# Designing a minibinder for a Spirosoma DUF4369 domain-containing protein

The target is a DUF4369 domain-containing protein from Spirosoma.

Target sequence: MRVFVVTLMITLGFYNNLFAQPEITNIDSRSIVYDASLIQLIATPEKYHGKLVQVVGYLNLEFEGDAIYLHKEDFTHSLIKNAFWVDFSEKIKKEKKMSDYSKKYVIIIGLFDMNSKGHMSLFSGELKNIIRLDHWTSGR

Starting binder sequence: GKTEYKEASSRVKGPAGKGPSLVTLSAEFKVKDAKDRTIKGAAYVINLRTGQAMWKKAKVIYDPKKDTATAEVTGVPLDPGETYLVHFSIKVN

Predicted structure:
């Protein structure tokens, strides 16, 4: 493999915001929570769209890269189609030191939206207004 | 407060040759009065033919004399004959 240094000089900032007003999302505490794998969300997203799902995955929390991945190797190799954008509720962001959960396996509960595909529409969906965030450790 | 977001995109062709090349990509942003502030950067590199994309954390260096923040990612594999959309963003806190 050859190594090149290519400097791309991009000197213009963009300010677009657009767009559609975000949907107001409310999670009813009495709602049914569906246990799902991230594989199920990738393969049959329409079954879970608009539902509160509980999933386990590998979480990255970095600027413009907030996502839960099927596996650590999917994150390491930038397999973004095996990942879902994440948006945490204000309660979780107040209660938790979020950096403690980055680059860790976690269990989360959030509202699955198959049509919201995260940054630049590159992800396989979004888990919105996440109300559970805990470390996941494989027990015996 | 005074959080600022800036972003820019450009198309880049993979360098000519027999196989992929590891390239360094950078973007320069005009940012005033940021020497005491944190600046985070990220890049997405998207193959326009296949839709395959990668996210990379970008290193950001601020030059207070020029009022510029330069975001850089290294080791980006680009294939000959492919065209990529390279998208940089920065957040100034």
């Amino acid at each position: 493999m050859r190594v090149f240094v290519v400097t791309l000089m991009i000197t213009l900032g963009f300010y677009n915001n657009l767009f559609a007003q975000p949907e107001i999302t409310n999670i009813d505490s009495r709602s049914i929570v569906y246990d799902a794998s991230l594989i199920q969300l990738i393969a049959t997203p329409e079954k879970y769209h608009g539902k509160l799902v509980q999933v386990v995955g590998y979480l990255n929390l970095e600027f413009e890269g907030d996502a839960i991945y099927l596996h650590k190797e999917d994150f390491t190799h930038s397999l973004i189609k095996n990942a879902f954008w994440v948006d945490f509720s204000e309660k979780i962001k107040k209660e938790k030191k979020m950096s403690d959960y980055s680059k860790k396996y976690v269990i989360i509960i959030g509202l699955f939206d198959m049509n919201s595909k995260g940054h630049m529409s590159l992800f396989s969906g979004e888990l919105k207004n996440i109300i559970r965030l805990d470390h996941w450790t494989s027990g015996r | 407060g005074k959080t600022e977001y800036k972003e820019a995109s450009s198309r880049v062709k993979g360098p000519a040759g027999k196989g992929p090349s590891l390239v360094t990509l950078s973007a320069e942003f005009k940012v005033k009065d940021a020497k005491d502030r944190t600046i985070k950067g990220a890049a997405y590199v998207i193959n326009l033919r296949t839709g395959q994309a990668m996210w990379k954390k970008a290193k950001v260096i601020y030059d207070p004399k020029k009022d510029t923040a330069t975001a850089e990612v290294t080791g980006v594999p680009l294939d000959p004959g492919e065209t990529y959309l390279v998208h940089f963003s920065i957040k100034v806190n």

Every structure and every effect on binding described here comes from computation, not experiment.

## A binder loop and the face of its sheet

Is the binder replacement p.Gly19Ser predicted to enhance affinity, reduce it, or be neutral?

Result: Neutral. Gly19, in a loop, only grazes target Arg2, and serine finds no lasting partner, so little seems to be at stake. The starting design remains the reference, the best design so far and the basis of each new candidate.

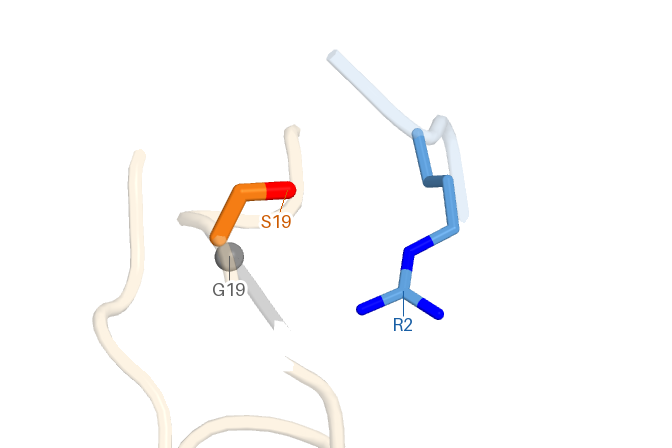
The p.Gly19Ser site near target Arg2, with the old side chain gray, the new one orange and target residues blue. Throughout, dashed lines are the polar contacts of just the one model drawn; the description keeps to bonds found in a majority of the models.

Would a candidate with p.Phe29Tyr, p.Ala42Ser and p.His87Glu be predicted to bind more weakly than the reference, or more strongly?

Result: More strongly, most likely, and it becomes the reference. In strand 2, Tyr29 rests against target Ile10, which phenylalanine only brushed. In strand 3, Ser42 stays against target Phe63 and trades packing on target Glu64 for a hydrogen bond to it. In strand 8, Glu87 gives up histidine's contact with target Met120 and hydrogen-bonds to target His119. Binder Ser89 also gains a hydrogen bond to Glu64.

There are costs: binder Glu87 and Glu7 lie near the like-charged Glu64, binder Tyr44 leaves Met120, and binder Trp55 loses its bond to the Phe63 backbone. The new hydrogen bonds plausibly outweigh these, though no single replacement can take the credit.

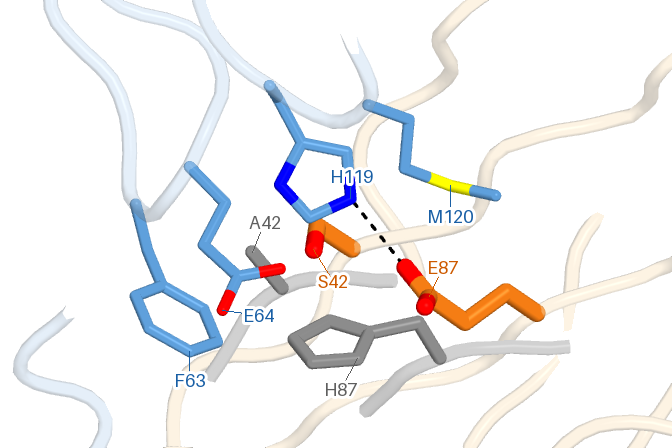
The p.His87Glu and p.Ala42Ser sites with target Phe63, Glu64, His119 and Met120.

## The binder's first strand and its surroundings

Do p.Tyr5Phe and p.Ser9Phe improve predicted complementarity with the target?

Result: No, predicted binding worsens sharply, and the complex cannot be placed reliably. In the reference, Tyr5 lies against target Phe63, while Ser9 has no consistent partner. Losing a hydroxyl at the former or adding a bulky ring at the latter could be responsible.

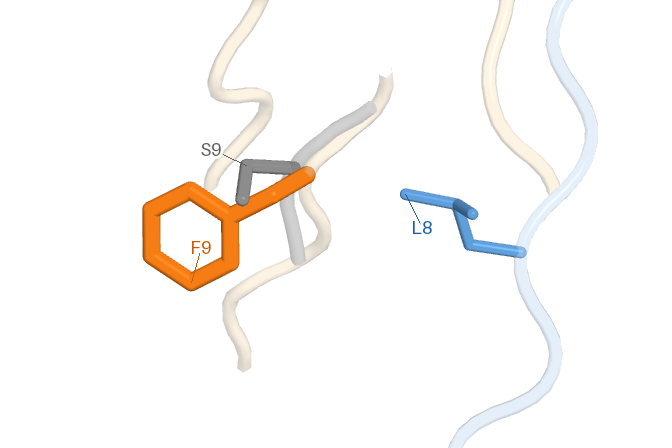
The p.Ser9Phe replacement overlaid on the reference pose, near target Leu8.

Is p.Thr3Val an upgrade for predicted binding?

Result: No, it's a sideways move. Neither side chain engages the target from this loop, so swapping a hydroxyl for a methyl probably matters little. The reference keeps threonine.

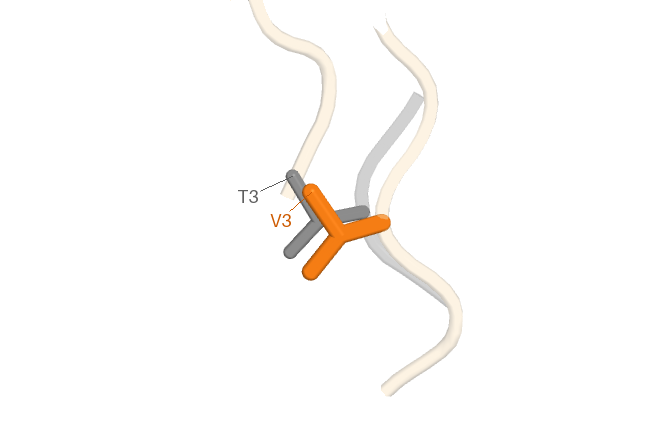
The p.Thr3Val site, with no target residue close enough to draw.

How would you classify the predicted effect of p.Tyr5Phe with p.Glu87Gln on affinity?

Result: Strongly affinity-reducing, with no dependable binding arrangement. Glutamine would remove the repulsion from target Glu64, but might alter the hydrogen bond to target His119. Phenylalanine at position 5, beside target Phe63, has now appeared in two setbacks, making it a suspect, though it has not been tried alone.

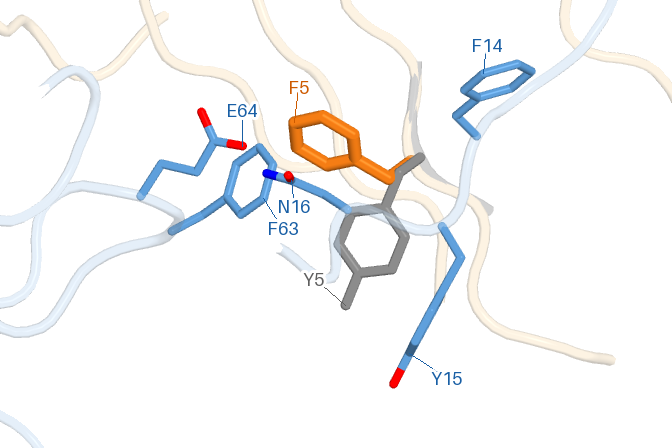
The p.Tyr5Phe replacement overlaid on the reference pose, among target Phe14, Tyr15, Asn16, Phe63 and Glu64.

Would p.Ser10Glu, p.Pro15Gly and p.Lys30Arg weaken or strengthen predicted binding?

Result: Probably neither; the candidate is roughly equal and is not kept. Binder Pro15 lies against target Phe4, while Ser10 and Lys30 skim target Leu8 and Ile10, respectively. None of the new residues holds a contact, suggesting these peripheral touches are dispensable.

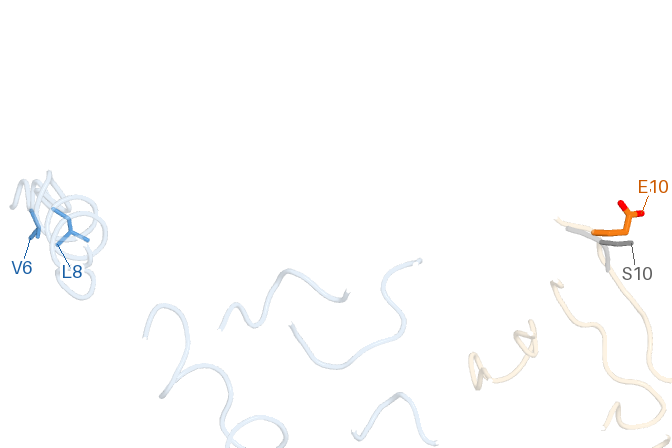
The p.Ser10Glu site with target Val6 and Leu8.

## The fourth strand and the paired edge of the sheet

Does p.Met54Leu improve the modelled fit to the target?

Result: No, predicted binding worsens. Both side chains lightly touch target Ser78 and Ile80 from strand 4, so the contacts do not explain the loss. Branched leucine may fit less easily than flexible methionine.

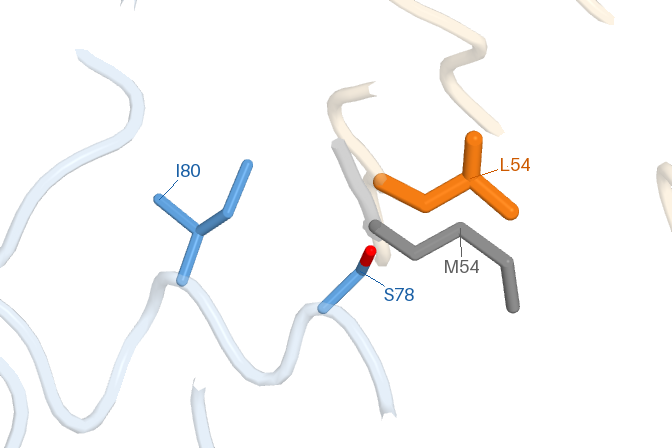
The p.Met54Leu site with target Ser78 and Ile80.

Is p.Ser9Arg with p.Trp55Leu a predicted upgrade?

Result: No, it's a large predicted downgrade that leaves the binder's position uncertain. Binder Trp55 spreads across target Glu62, Gly65 and Phe75, and makes a backbone hydrogen bond with target Ser78. Leucine probably cannot cover that surface, although a new charge at the previously unengaged position 9 may also hurt.

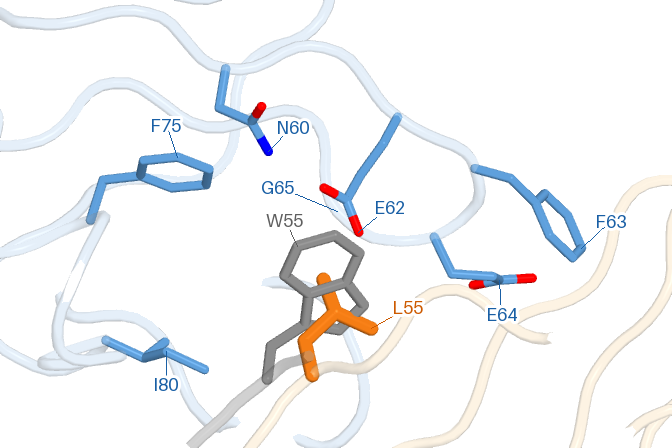
The p.Trp55Leu site with target Asn60, Glu62, Phe63, Glu64, Gly65, Phe75 and Ile80.

Are p.Leu25Met, p.Ser26Asn and p.Ala53Val together predicted to enhance affinity, reduce it, or be neutral?

Result: They greatly reduce predicted affinity, and no convincing complex emerges. In strand 2 of the reference, Leu25 grazes target Val6, and Ser26 pairs with it backbone to backbone. Asparagine, which favors strands less, might disturb that pairing. Alternatively, valine might crowd target Leu122, against which binder Ala53 sits.

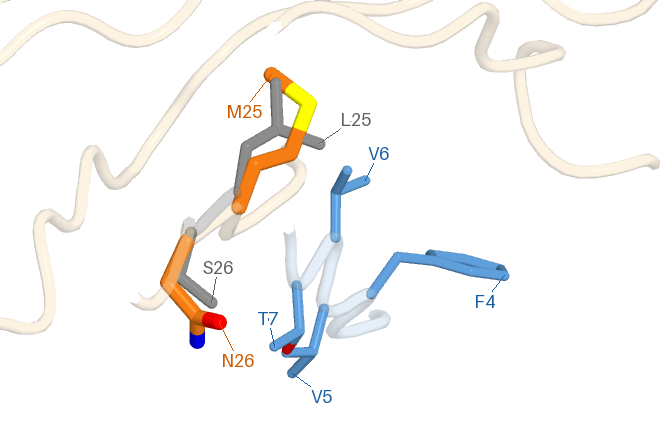
The p.Ser26Asn and p.Leu25Met replacements overlaid on the reference pose, beside target Phe4, Val5, Val6 and Thr7.

Would p.Ser9Arg, p.Ser10Arg and p.Ala53Leu be expected to make binding weaker or stronger?

Result: Much weaker, most likely, with no trustworthy placement. Ser9 and Ser10 offer little beyond the latter's brush with target Leu8, and arginines would bring charge toward this greasy stretch. Leucine also adds bulk where Ala53 meets target Leu122. Either could be the obstacle.

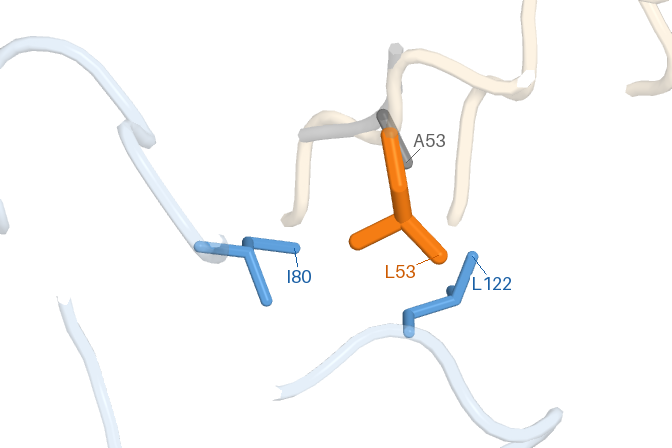
The p.Ala53Leu replacement overlaid on the reference pose, with target Ile80 and Leu122.

Do p.Lys6Ile, p.Leu22Ala and p.Tyr29Arg improve predicted complementarity?

Result: No, predicted binding falls steeply and the binding mode is unresolved. In the reference, Lys6 grazes target Leu12, Leu22 skims target Met1 and Arg2, and Tyr29 rests on target Ile10. Shrinking Leu22 and charging position 29 may strip away hydrophobic support, but the effects cannot be separated.

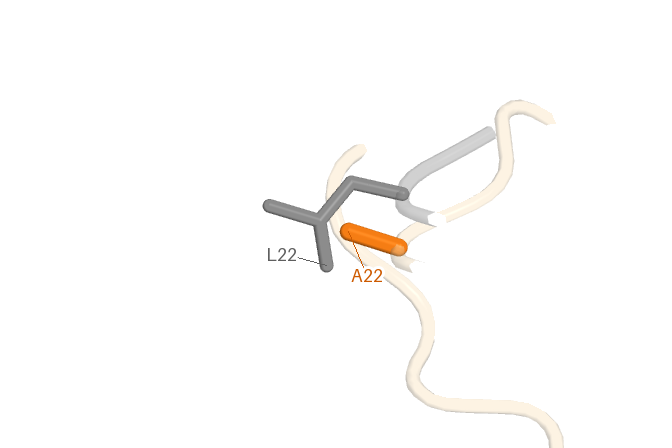
The p.Leu22Ala site, with no target residue close enough to draw.

## Around target Phe63 and the flanking contacts

Is p.Phe88Leu with p.Lys91Arg an upgrade for predicted binding?

Result: Yes, it's a predicted upgrade and becomes the reference. Both sit in strand 8. Leu88 just reaches target Leu8, where phenylalanine had no regular contact, and Arg91 lies on target Phe63 as lysine did. Binder Ser42 gains packing against target Glu64. Arginine's flat guanidinium group may suit the aromatic ring, or leucine may help the sheet settle.

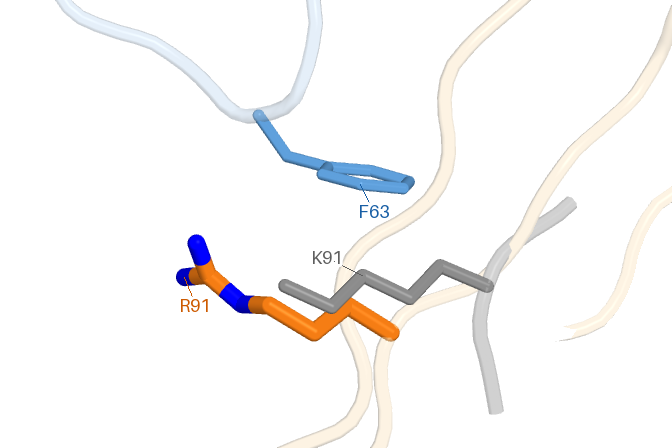
The p.Lys91Arg site with target Phe63.

How would you classify the predicted effect of p.Pro20Ile?

Result: Neutral, so proline stays. Either loop residue only skims target Met1 and Arg2. Binder Val12 and Val23 pick up contacts with target Val6 and Phe4, respectively, showing that extra contacts need not improve a prediction.

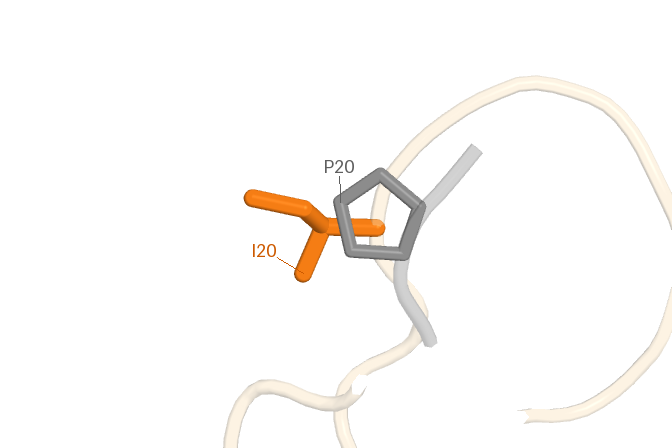
The p.Pro20Ile site, with no target residue close enough to draw.

Would p.Leu22Lys with p.Trp55Ala be predicted to bind more weakly or more strongly?

Result: Far more weakly, most likely, and without a credible pose. In the current reference, Leu22 rests on target Met1 and pairs with the backbone of target Arg2 and Phe4, while Trp55 covers target Glu62, Glu64, Gly65 and Phe75. Charging one hydrophobic contact and removing the large ring from the other plausibly undermines both sites.

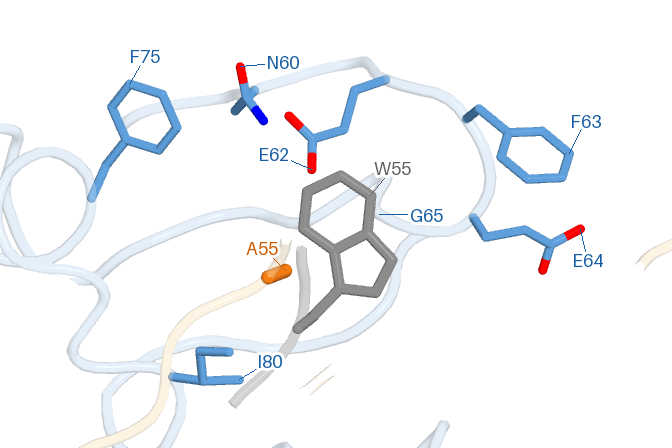
The p.Trp55Ala site with target Asn60, Glu62, Phe63, Glu64, Gly65, Phe75 and Ile80.

Does p.Met54Lys improve the modelled fit?

Result: No, predicted binding worsens greatly, and the binder has no reliable placement. Met54 now lies against target Ser78. Lysine is similarly long and flexible, so its charge may be the problem. Together with the earlier leucine result, this suggests the site prefers a side chain both unbranched and uncharged.

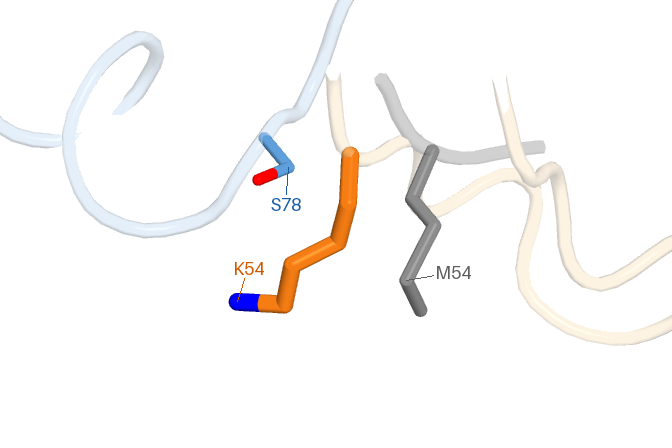
The p.Met54Lys site with target Ser78.

Is p.Ser21Trp with p.Ala53Leu a predicted upgrade?

Result: No, it's a severe predicted downgrade with no well-defined complex. Binder Ser21 fits against target Phe4, and Ala53 against target Ile80 and Leu122, so both replacements may overfill close contacts. Every enlargement of Ala53 has fared badly, though always alongside other changes.

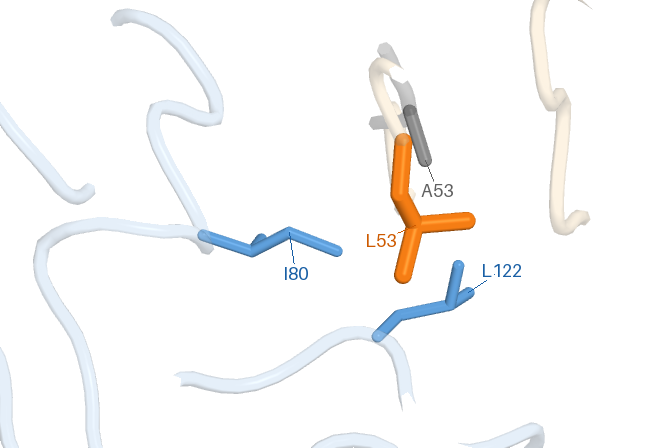
The p.Ala53Leu replacement overlaid on the reference pose, with target Ile80 and Leu122.

Is p.Tyr5Arg predicted to enhance affinity, reduce it, or be neutral?

Result: It enhances predicted affinity and becomes the reference. Arg5 preserves the contact with target Phe63 and adds a salt bridge to target Glu64. Binder Trp55 gains contact with target Asn60 and a hydrogen bond to the Glu64 backbone. Meanwhile, binder Ser42 loses its hydrogen bond and packing with Glu64, and binder Tyr44 loses packing there too.

The salt bridge probably outweighs those losses. Position 5 evidently needs no aromatic ring, and may instead prefer a polar tip, which tyrosine and arginine have and phenylalanine lacks.

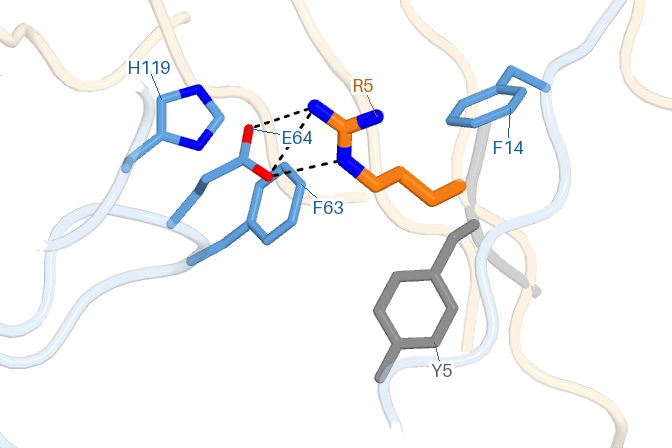
The p.Tyr5Arg site with target Phe14, Phe63, Glu64 and His119.

## What the target wants

The best design carries p.Tyr5Arg, p.Phe29Tyr, p.Ala42Ser, p.His87Glu, p.Phe88Leu and p.Lys91Arg. It is predicted to bind far better than the starting design, with a confidently modelled interface.

Final binder sequence: GKTERKEASSRVKGPAGKGPSLVTLSAEYKVKDAKDRTIKGSAYVINLRTGQAMWKKAKVIYDPKKDTATAEVTGVPLDPGETYLVELSIRVN

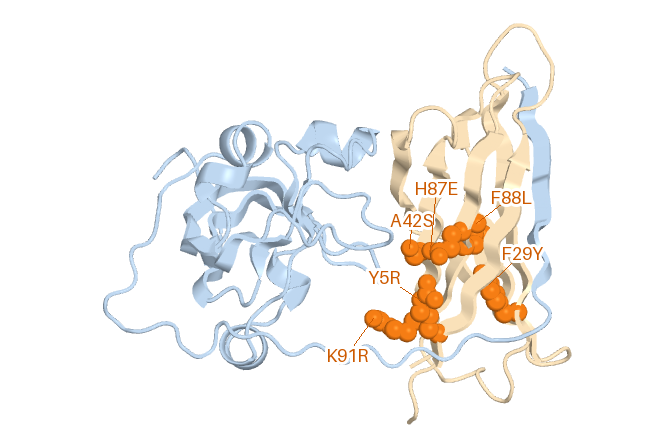
The final complex, with the target pale blue, the binder pale orange and the changed side chains as orange spheres.

The predictions favor a strand that pairs with the target's N-terminal segment: binder Leu22, Thr24 and Ser26 form backbone hydrogen bonds along target Arg2, Phe4, Val6 and Leu8.

They also favor surrounding target Phe63 while offering polar partners to the neighboring glutamates. Binder Arg5, Lys40, Ser42, Ser89 and Arg91 meet Phe63. Arg5 and Lys57 form salt bridges with target Glu64 and Glu62, respectively, while Ser89 hydrogen-bonds to Glu64 and Glu87 to target His119.

Nearby, the favored design keeps large aromatics at binder positions 44 and 55. Tyr44, Ile46 and the small Ala53 meet the hydrophobic patch around target Leu122, and Met54 lies against target Ser78.

The clearest things to avoid are leucine and lysine at binder position 54. Candidates with several replacements also caution against shrinking Trp55, enlarging Ala53 or Ser9, shrinking or charging Leu22, and placing phenylalanine at position 5. The changes tried at binder loop positions 3, 15, 19 and 20 leave predicted binding about the same.